Reading a nanobody interface with an ASCH domain protein

The surface our nanobody covers brings together a loop, a helical stretch and neighbouring strands, with acidic side chains set beside a hydrophobic patch. It belongs to an ASCH domain-containing protein from Planctomycetales. The structures and binding effects we discuss are all computed, not measured.

Here is the target: MSRSSNGSITLHPSPARVAGKTGSSEGAAGMLLFKKKFLPAIRAGDKTQTIRLWKWRMMRAGQRSYIPGAGYIRIDGVQEVAIDDLTDADALPDGFATAAALQAELQDIYGEKVAAGYKAFRVTFHLATEGDSTAKSSRGE

Here is the starting binder: DVQLVESGGGLVQPGGSLRLSCAASESLESINFMAWYRQGPGEQRELVAVINRRGRAGYADSVKGRFTISRDNAKNMVYLLMSNLRPEDTAVYYCNRLNREPWGQGTQVTVSS

The predicted pose of the binder on its target:
Amino acid sequence: MSRSSNGSITLHPSPARVAGKTGSSEGAAGMLLFKKKFLPAIRAGDKTQTIRLWKWRMMRAGQRSYIPGAGYIRIDGVQEVAIDDLTDADALPDGFATAAALQAELQDIYGEKVAAGYKAFRVTFHLATEGDSTAKSSRGE
Amino acid sequence: DVQLVESGGGLVQPGGSLRLSCAASESLESINFMAWYRQGPGEQRELVAVINRRGRAGYADSVKGRFTISRDNAKNMVYLLMSNLRPEDTAVYYCNRLNREPWGQGTQVTVSS
């Protein structure tokens, strides 16, 4: 049986280290950890979303972050969601075929953390090379 | 930035159909997910449908079975075929790269009861 949890289960204390007013510092504490099984999809651009359970929002749109094993990303949005209201449209960018499959991955953590006051956040992101101008190398100008 | 221009909205009767179009200013081949959102008066934008570059699609529960998202990467177009329209489908519809700037102006769909 594969692990049933979303790769975002790996809890982090890290984003607080880069707090500052914008929270946009990259590198030092802005990592997102994923199970190895999700990394190929992230590298291919087939997974651009993760559901994280936090007591407070820990990331913001526009922030740069790093995924070990996949590279640098930009956070496109962070939206509080109700896991029970997720749809198949929500699930596809997370790398799941259906809302039910995504909800099953979240179930082990969801119940315990909701009782402890955690909220679910949809974090959308893209690899730094998607849609960006490539080559920050010299451009001859 | 990829500019996105929505079109094809209009006034239709309940039960009617519309096909929305989204023209992208650059190639969609490097863009995995394209999506349609909608926003009713005083509401937040709602994700309606999403499609990946291989054509796999996902839908909000409220539109599943009635709406079909598709894309033509060669023409840089994304479509939303809407069937069996209901008054609650009335909204401004937006094409987007999964909640990324910039947003287009959208196209108004009005379903009169």
């Amino acid at each position: 049986m594969s692990r049933s949890s979303n790769g975002s289960i790996t809890l982090h204390p890290s984003p607080a280290r880069v707090a500052g007013k914008t929270g946009s510092s990259e590198g030092a504490a802005g990592m997102l950890l994923f199970k190895k099984k999700f990394l190929p999809a992230i590298r291919a651009g087939d997974k651009t979303q993760t559901i994280r359970l936090w007591k407070w929002r820990m990331m913001r749109a526009g922030q740069r972050s790093y995924i070990p094993g996949a590279g640098y990303i930009r956070i496109d949005g962070v939206q509080e969601v109700a896991i029970d209201d997720l749809t198949d449209a929500d699930a596809l960018p997370d790398g799941f075929a259906t809302a039910a499959a995504l909800q099953a991955e979240l179930q082990d953590i969801y119940g315990e953390k909701v009782a402890a006051g955690y909220k679910a956040f949809r974090v959308t992101f893209h690899l730094a090379t998607e849609g960006d101008s490539t080559a920050k190398s010299s451009r001859g100008e | 930035d990829v500019q996105l221009v929505e079109s094809g909205g209009g006034l239709v009767q309940p039960g009617g159909s519309l096909r929305l179009s989204c023209a992208a200013s650059e190639s969609l081949e490097s863009i995995n997910f394209m999506a349609w959102y909608r926003q009713g008066p005083g509401e937040q934008r709602e994700l309606v449908a999403v499609i990946n570059r291989r054509g796999r699609a996902g839908y909000a529960d409220s539109v599943k079975g009635r709406f079909t998202i598709s894309r033509d990467n060669a023409k840089n177009m994304v479509y939303l075929l809407m069937s069996n329209l209901r008054p609650e489908d009335t909204a401004v519809y937006y094409c987007n790269r999964l909640n990324r700037e910039p947003w287009g102006q959208g196209t108004q769909v009005t379903v009169s009861s």

Numbering runs sequentially along each chain, without an antibody scheme. Every round edits the reference, the best binder so far.

Does F33→Y, in CDR1, make the binder stick better? Prediction: no, binding stays roughly where it was. F33 rests against target D46, T48, L92 and P93. Tyrosine adds hydrogen bonds to the D46 and L92 backbones but leaves T48. Binder N32 also stops packing against target G45, and binder R100 loses its salt bridge to target E130, so gains and losses may cancel.

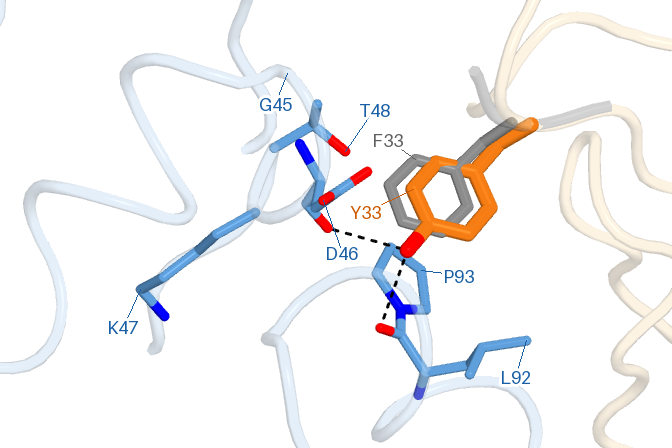
F33→Y near target D46, T48, L92 and P93, with the old side chain gray, the new one orange and target residues blue. Here and below, any dashes link polar atoms that lie close in one sampled model; the text counts only contacts that most of the models share.

How does S30→I change affinity? Prediction: it probably lowers it. Serine only grazes target E130 and isoleucine finds no lasting partner, so the contacts leave this loss unexplained.

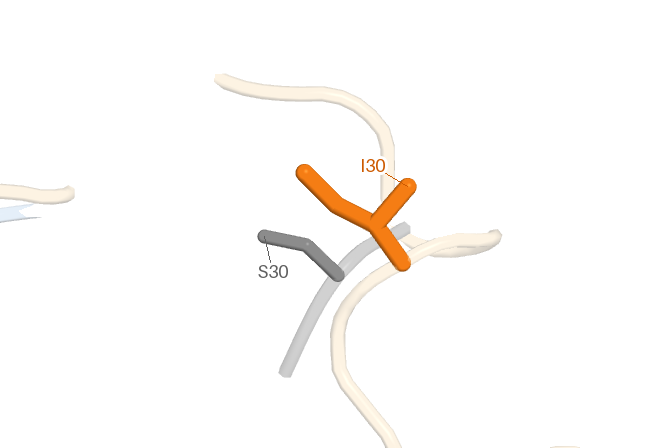
S30→I, with no target residue near enough to draw.

Is the interaction likely to be reinforced by I31→F? Prediction: no, likely left as is. Neither side chain at this CDR1 position steadily engages the target. Binder R100 again loses its bridge to target E130, apparently at little cost.

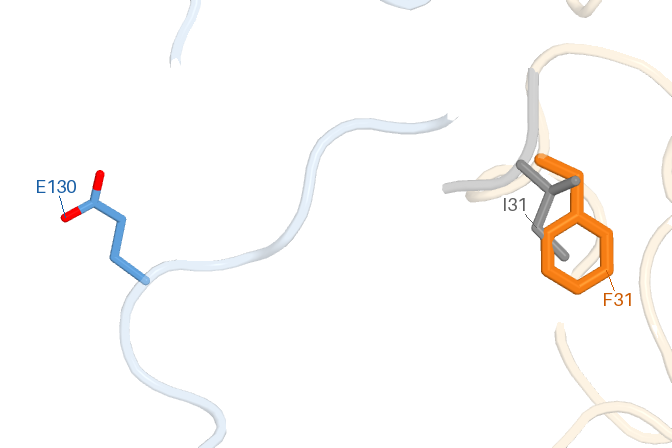
I31→F, shown with target E130.

Would you expect S30→P to tighten binding? Prediction: no, binding stays about the same. Proline, like isoleucine, gives up the faint touch on target E130, which suggests that this contact matters little.

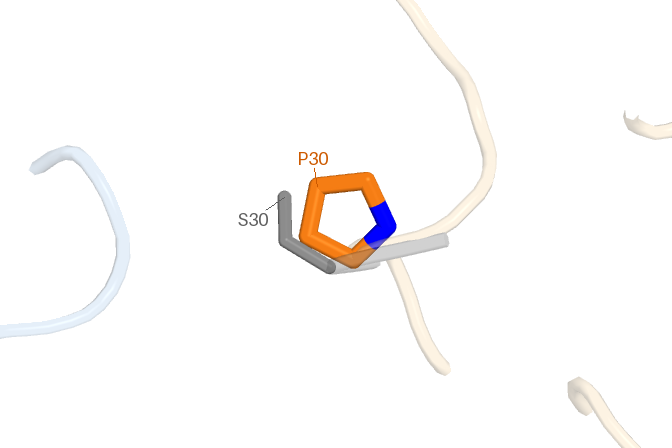
S30→P, with no target residue within drawing range.

What do V50→L and R53→K, both in CDR2, do to affinity? Prediction: they probably lower it sharply. In the reference, V50 nestles against target A89, L92 and P93, while R53 pairs with target D46. The variant cannot be placed reliably on the target, and we cannot assign the loss to either edit.

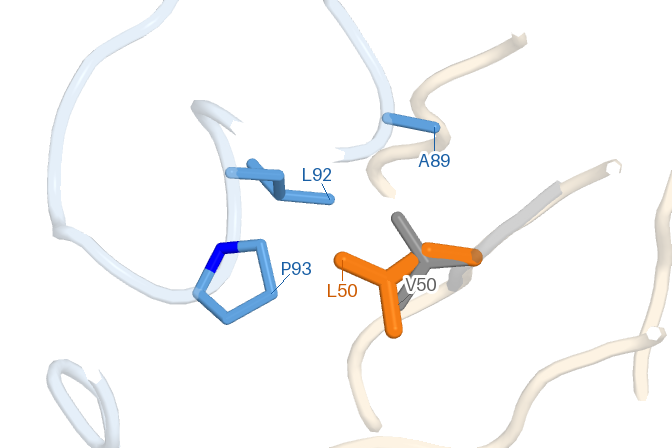
V50→L overlaid on the reference pose, beside target A89, L92 and P93.

Are F33→I and G58→A likely to reinforce the interaction? Prediction: no, likely badly undermined. Isoleucine keeps only target P93, and binder N32 loses its hydrogen bond to target D46. Alanine settles against target D88 and L92, and binder L98 gains target T124, but these additions apparently cannot compensate.

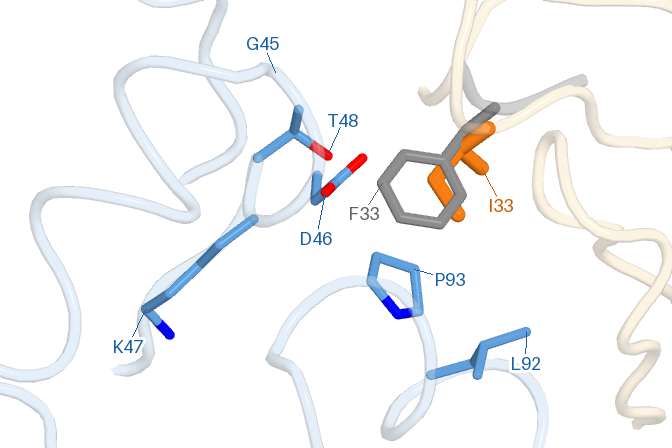
F33→I among target D46, T48, L92 and P93.

Does G58→L help the binder hold on? Prediction: no, it makes binding far worse. This CDR2 glycine skims target D88, A89 and L92. With leucine, no trustworthy bound arrangement emerges, perhaps because there is too little room for its bulk.

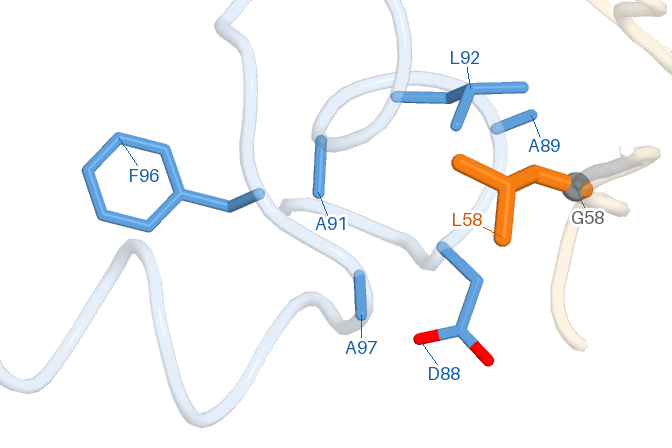
G58→L overlaid on the reference pose, near target D88, A89 and L92.

How does N99→Y, in CDR3, change affinity? Prediction: it probably raises it. Asparagine only brushes target D76 and G77. Tyrosine lies against Q79, R122 and T124 on the target's strands and hydrogen bonds to R122. A broad ring with a polar tip plausibly suits this polar surface. We carry Y99 forward in the new reference.

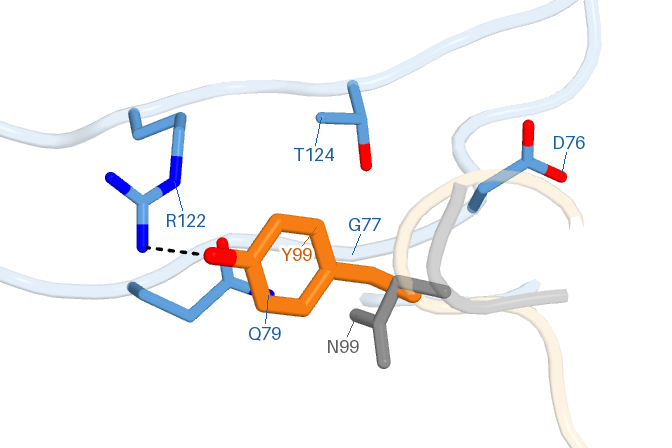
N99→Y with target D76, G77, Q79, R122 and T124.

Is the interaction likely to be strengthened by F33→L with R56→F? Prediction: no, likely greatly weakened. Leucine retains target T48 and P93 but loses D46 and L92. In CDR2, phenylalanine hardly reaches target L92, where arginine makes packing contact. Either edit could contribute.

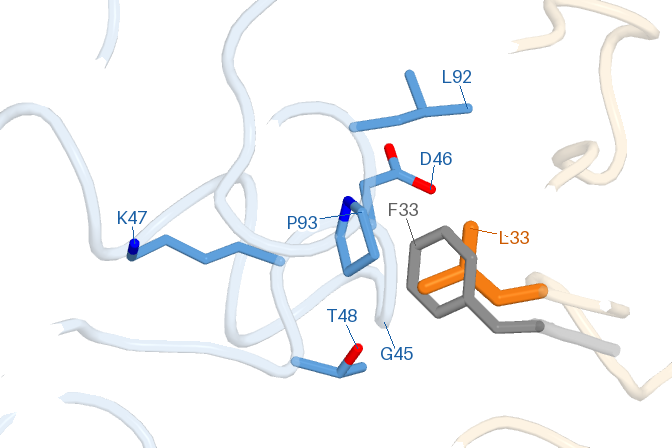
F33→L beside target D46, T48, L92 and P93.

In your view, do V50→Y and R100→T make the binder stick better? Prediction: no, they make binding much worse. Valine fits against target A89, L92 and P93, while R100 in this reference forms a salt bridge with target D76 and a hydrogen bond with target H126. The variant has no dependable placement, so crowding and lost charge pairing remain guesses.

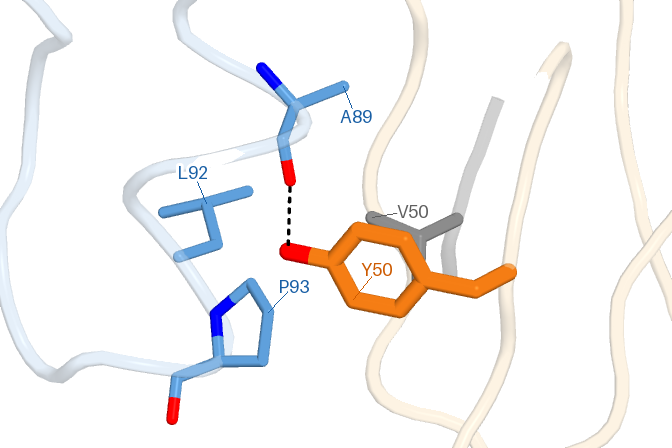
V50→Y with target A89, L92 and P93.

What happens to affinity with N32→Y? Prediction: it probably falls steeply. This CDR1 asparagine hydrogen bonds to the target's G45 backbone and to D46. Tyrosine instead leans on target G45, T48 and E130, with a backbone hydrogen bond to E130. The compact amide seems to suit the target's loop better than extra bulk does.

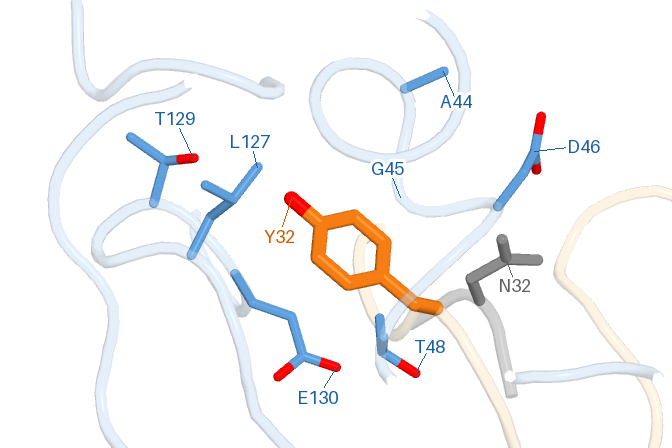
N32→Y near target G45, D46, T48 and E130.

Is F33→V likely to reinforce the interaction? Prediction: no, likely severely undermined. Valine holds target P93 but gives up D46, T48 and L92, and binder N32 loses its bond to target D46. With the edit isolated, we can infer that this short, branched side chain cannot span from the target's loop to its helix.

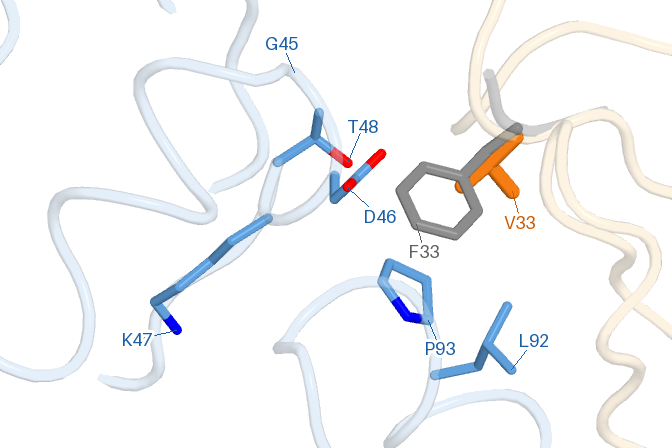
F33→V among target D46, T48, L92 and P93.

Does F33→V together with A57→T improve binding? Prediction: no, binding is far worse than in the reference. Valine again keeps only target P93, and binder N32 again releases target D46, although binder L98 picks up target T124. Binder position 57 scarcely meets target L92 with either side chain, and offers no evident rescue.

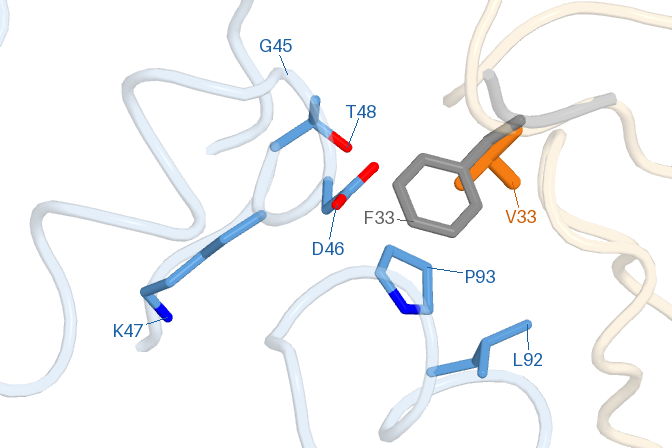
F33→V in the paired variant, near target D46, T48, L92 and P93.

How do F33→Q and R54→K change affinity? Prediction: they probably leave it about unchanged. Glutamine packs only against target P93, but hydrogen bonds to the backbone of target D46. Lysine trades arginine's salt bridge with that aspartate for a glancing contact. Glutamine's polar reach may make up for lost packing, though the edits are not separated. The reference stands.

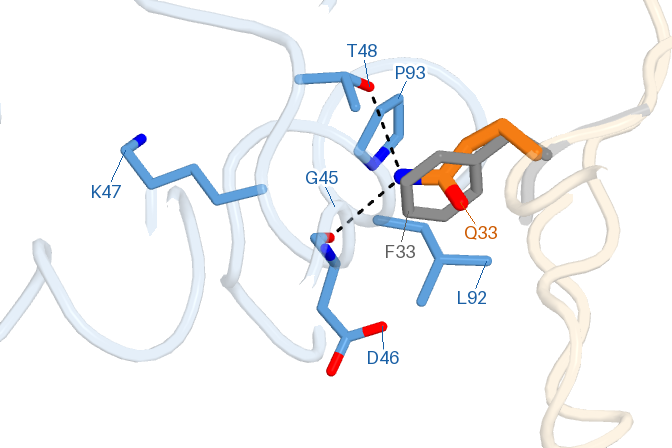
F33→Q beside target D46, T48, L92 and P93.

Are N32→T and V50→L likely to strengthen the interaction? Prediction: no, likely much weakened. They alter both the amide bonded to target G45 and D46 and the valine seated on the target's helix, and no convincing complex results. Both rounds containing V50→L fare poorly, but neither tests it alone.

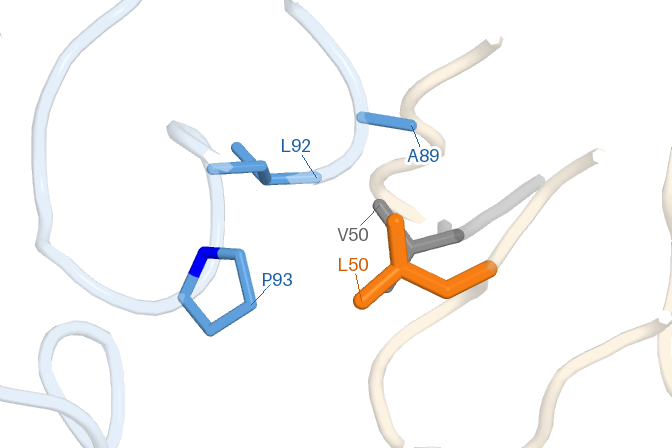
V50→L with target A89, L92 and P93.

Do R56→E and L98→N make the binder stick better? Prediction: yes, they improve binding. Glutamate largely gives up arginine's packing against target L92. In CDR3, asparagine exchanges leucine's contact with target P93 for hydrogen bonds to the side chain and backbone of target T48, plus packing and a backbone hydrogen bond with target T124. That polar network is a plausible explanation, but the credit belongs to the pair. Both edits enter the reference.

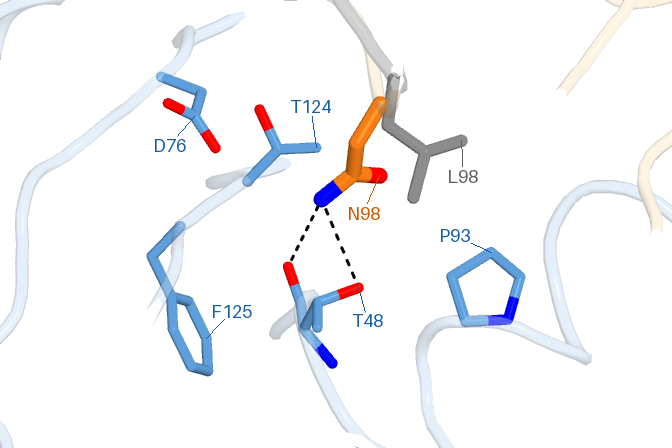
L98→N near target T48, P93 and T124.

How does R54→Y change affinity? Prediction: it probably lowers it. The salt bridge to target D46 becomes a hydrogen bond with packing. Binder R45 and D61 gain contacts with target Q79 and T87 respectively, but binder Y99 loses its hold on target R122 and T124. Since the earlier lysine variant tolerates losing the bridge, this wider rearrangement may be what costs.

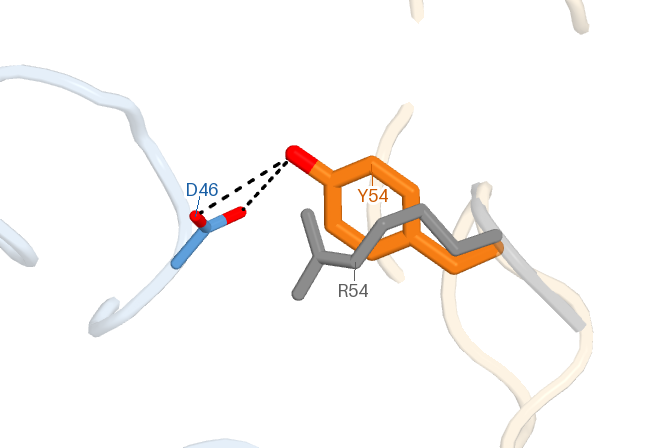
R54→Y beside target D46.

The best design overall carries R56→E, L98→N and N99→Y. It is predicted to bind far better than the start, with a confidently modelled interface.

Here is its sequence: DVQLVESGGGLVQPGGSLRLSCAASESLESINFMAWYRQGPGEQRELVAVINRRGEAGYADSVKGRFTISRDNAKNMVYLLMSNLRPEDTAVYYCNRNYREPWGQGTQVTVSS

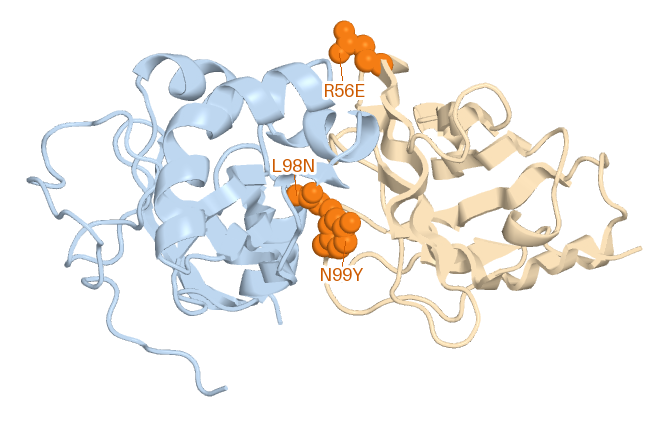
The final complex, with the target pale blue, the binder pale orange and side chains that differ from the start as orange spheres.

So what does this target want? At its G45 and D46 loop, the predictions favor a small amide at binder position 32 and a side chain at 33 that reaches both target D46 and P93. Phenylalanine or tyrosine serves, as does glutamine alongside K54. At binder position 54, arginine is preferred to tyrosine.

Along the target's helix, the favored design keeps binder L47 and V50 for hydrophobic packing, Y59 for a backbone hydrogen bond, and K64 for a salt bridge to target D88. Toward the strands, it offers a hydrogen-bonding N98, tested only together with E56, a polar aromatic Y99, and a positive R100 facing target D76.

The predictions argue against valine at binder position 33, tyrosine at 32, leucine at 58 and isoleucine at 30. With less certainty, because those edits come in pairs, they also discourage leucine or isoleucine at 33 and larger side chains at 50.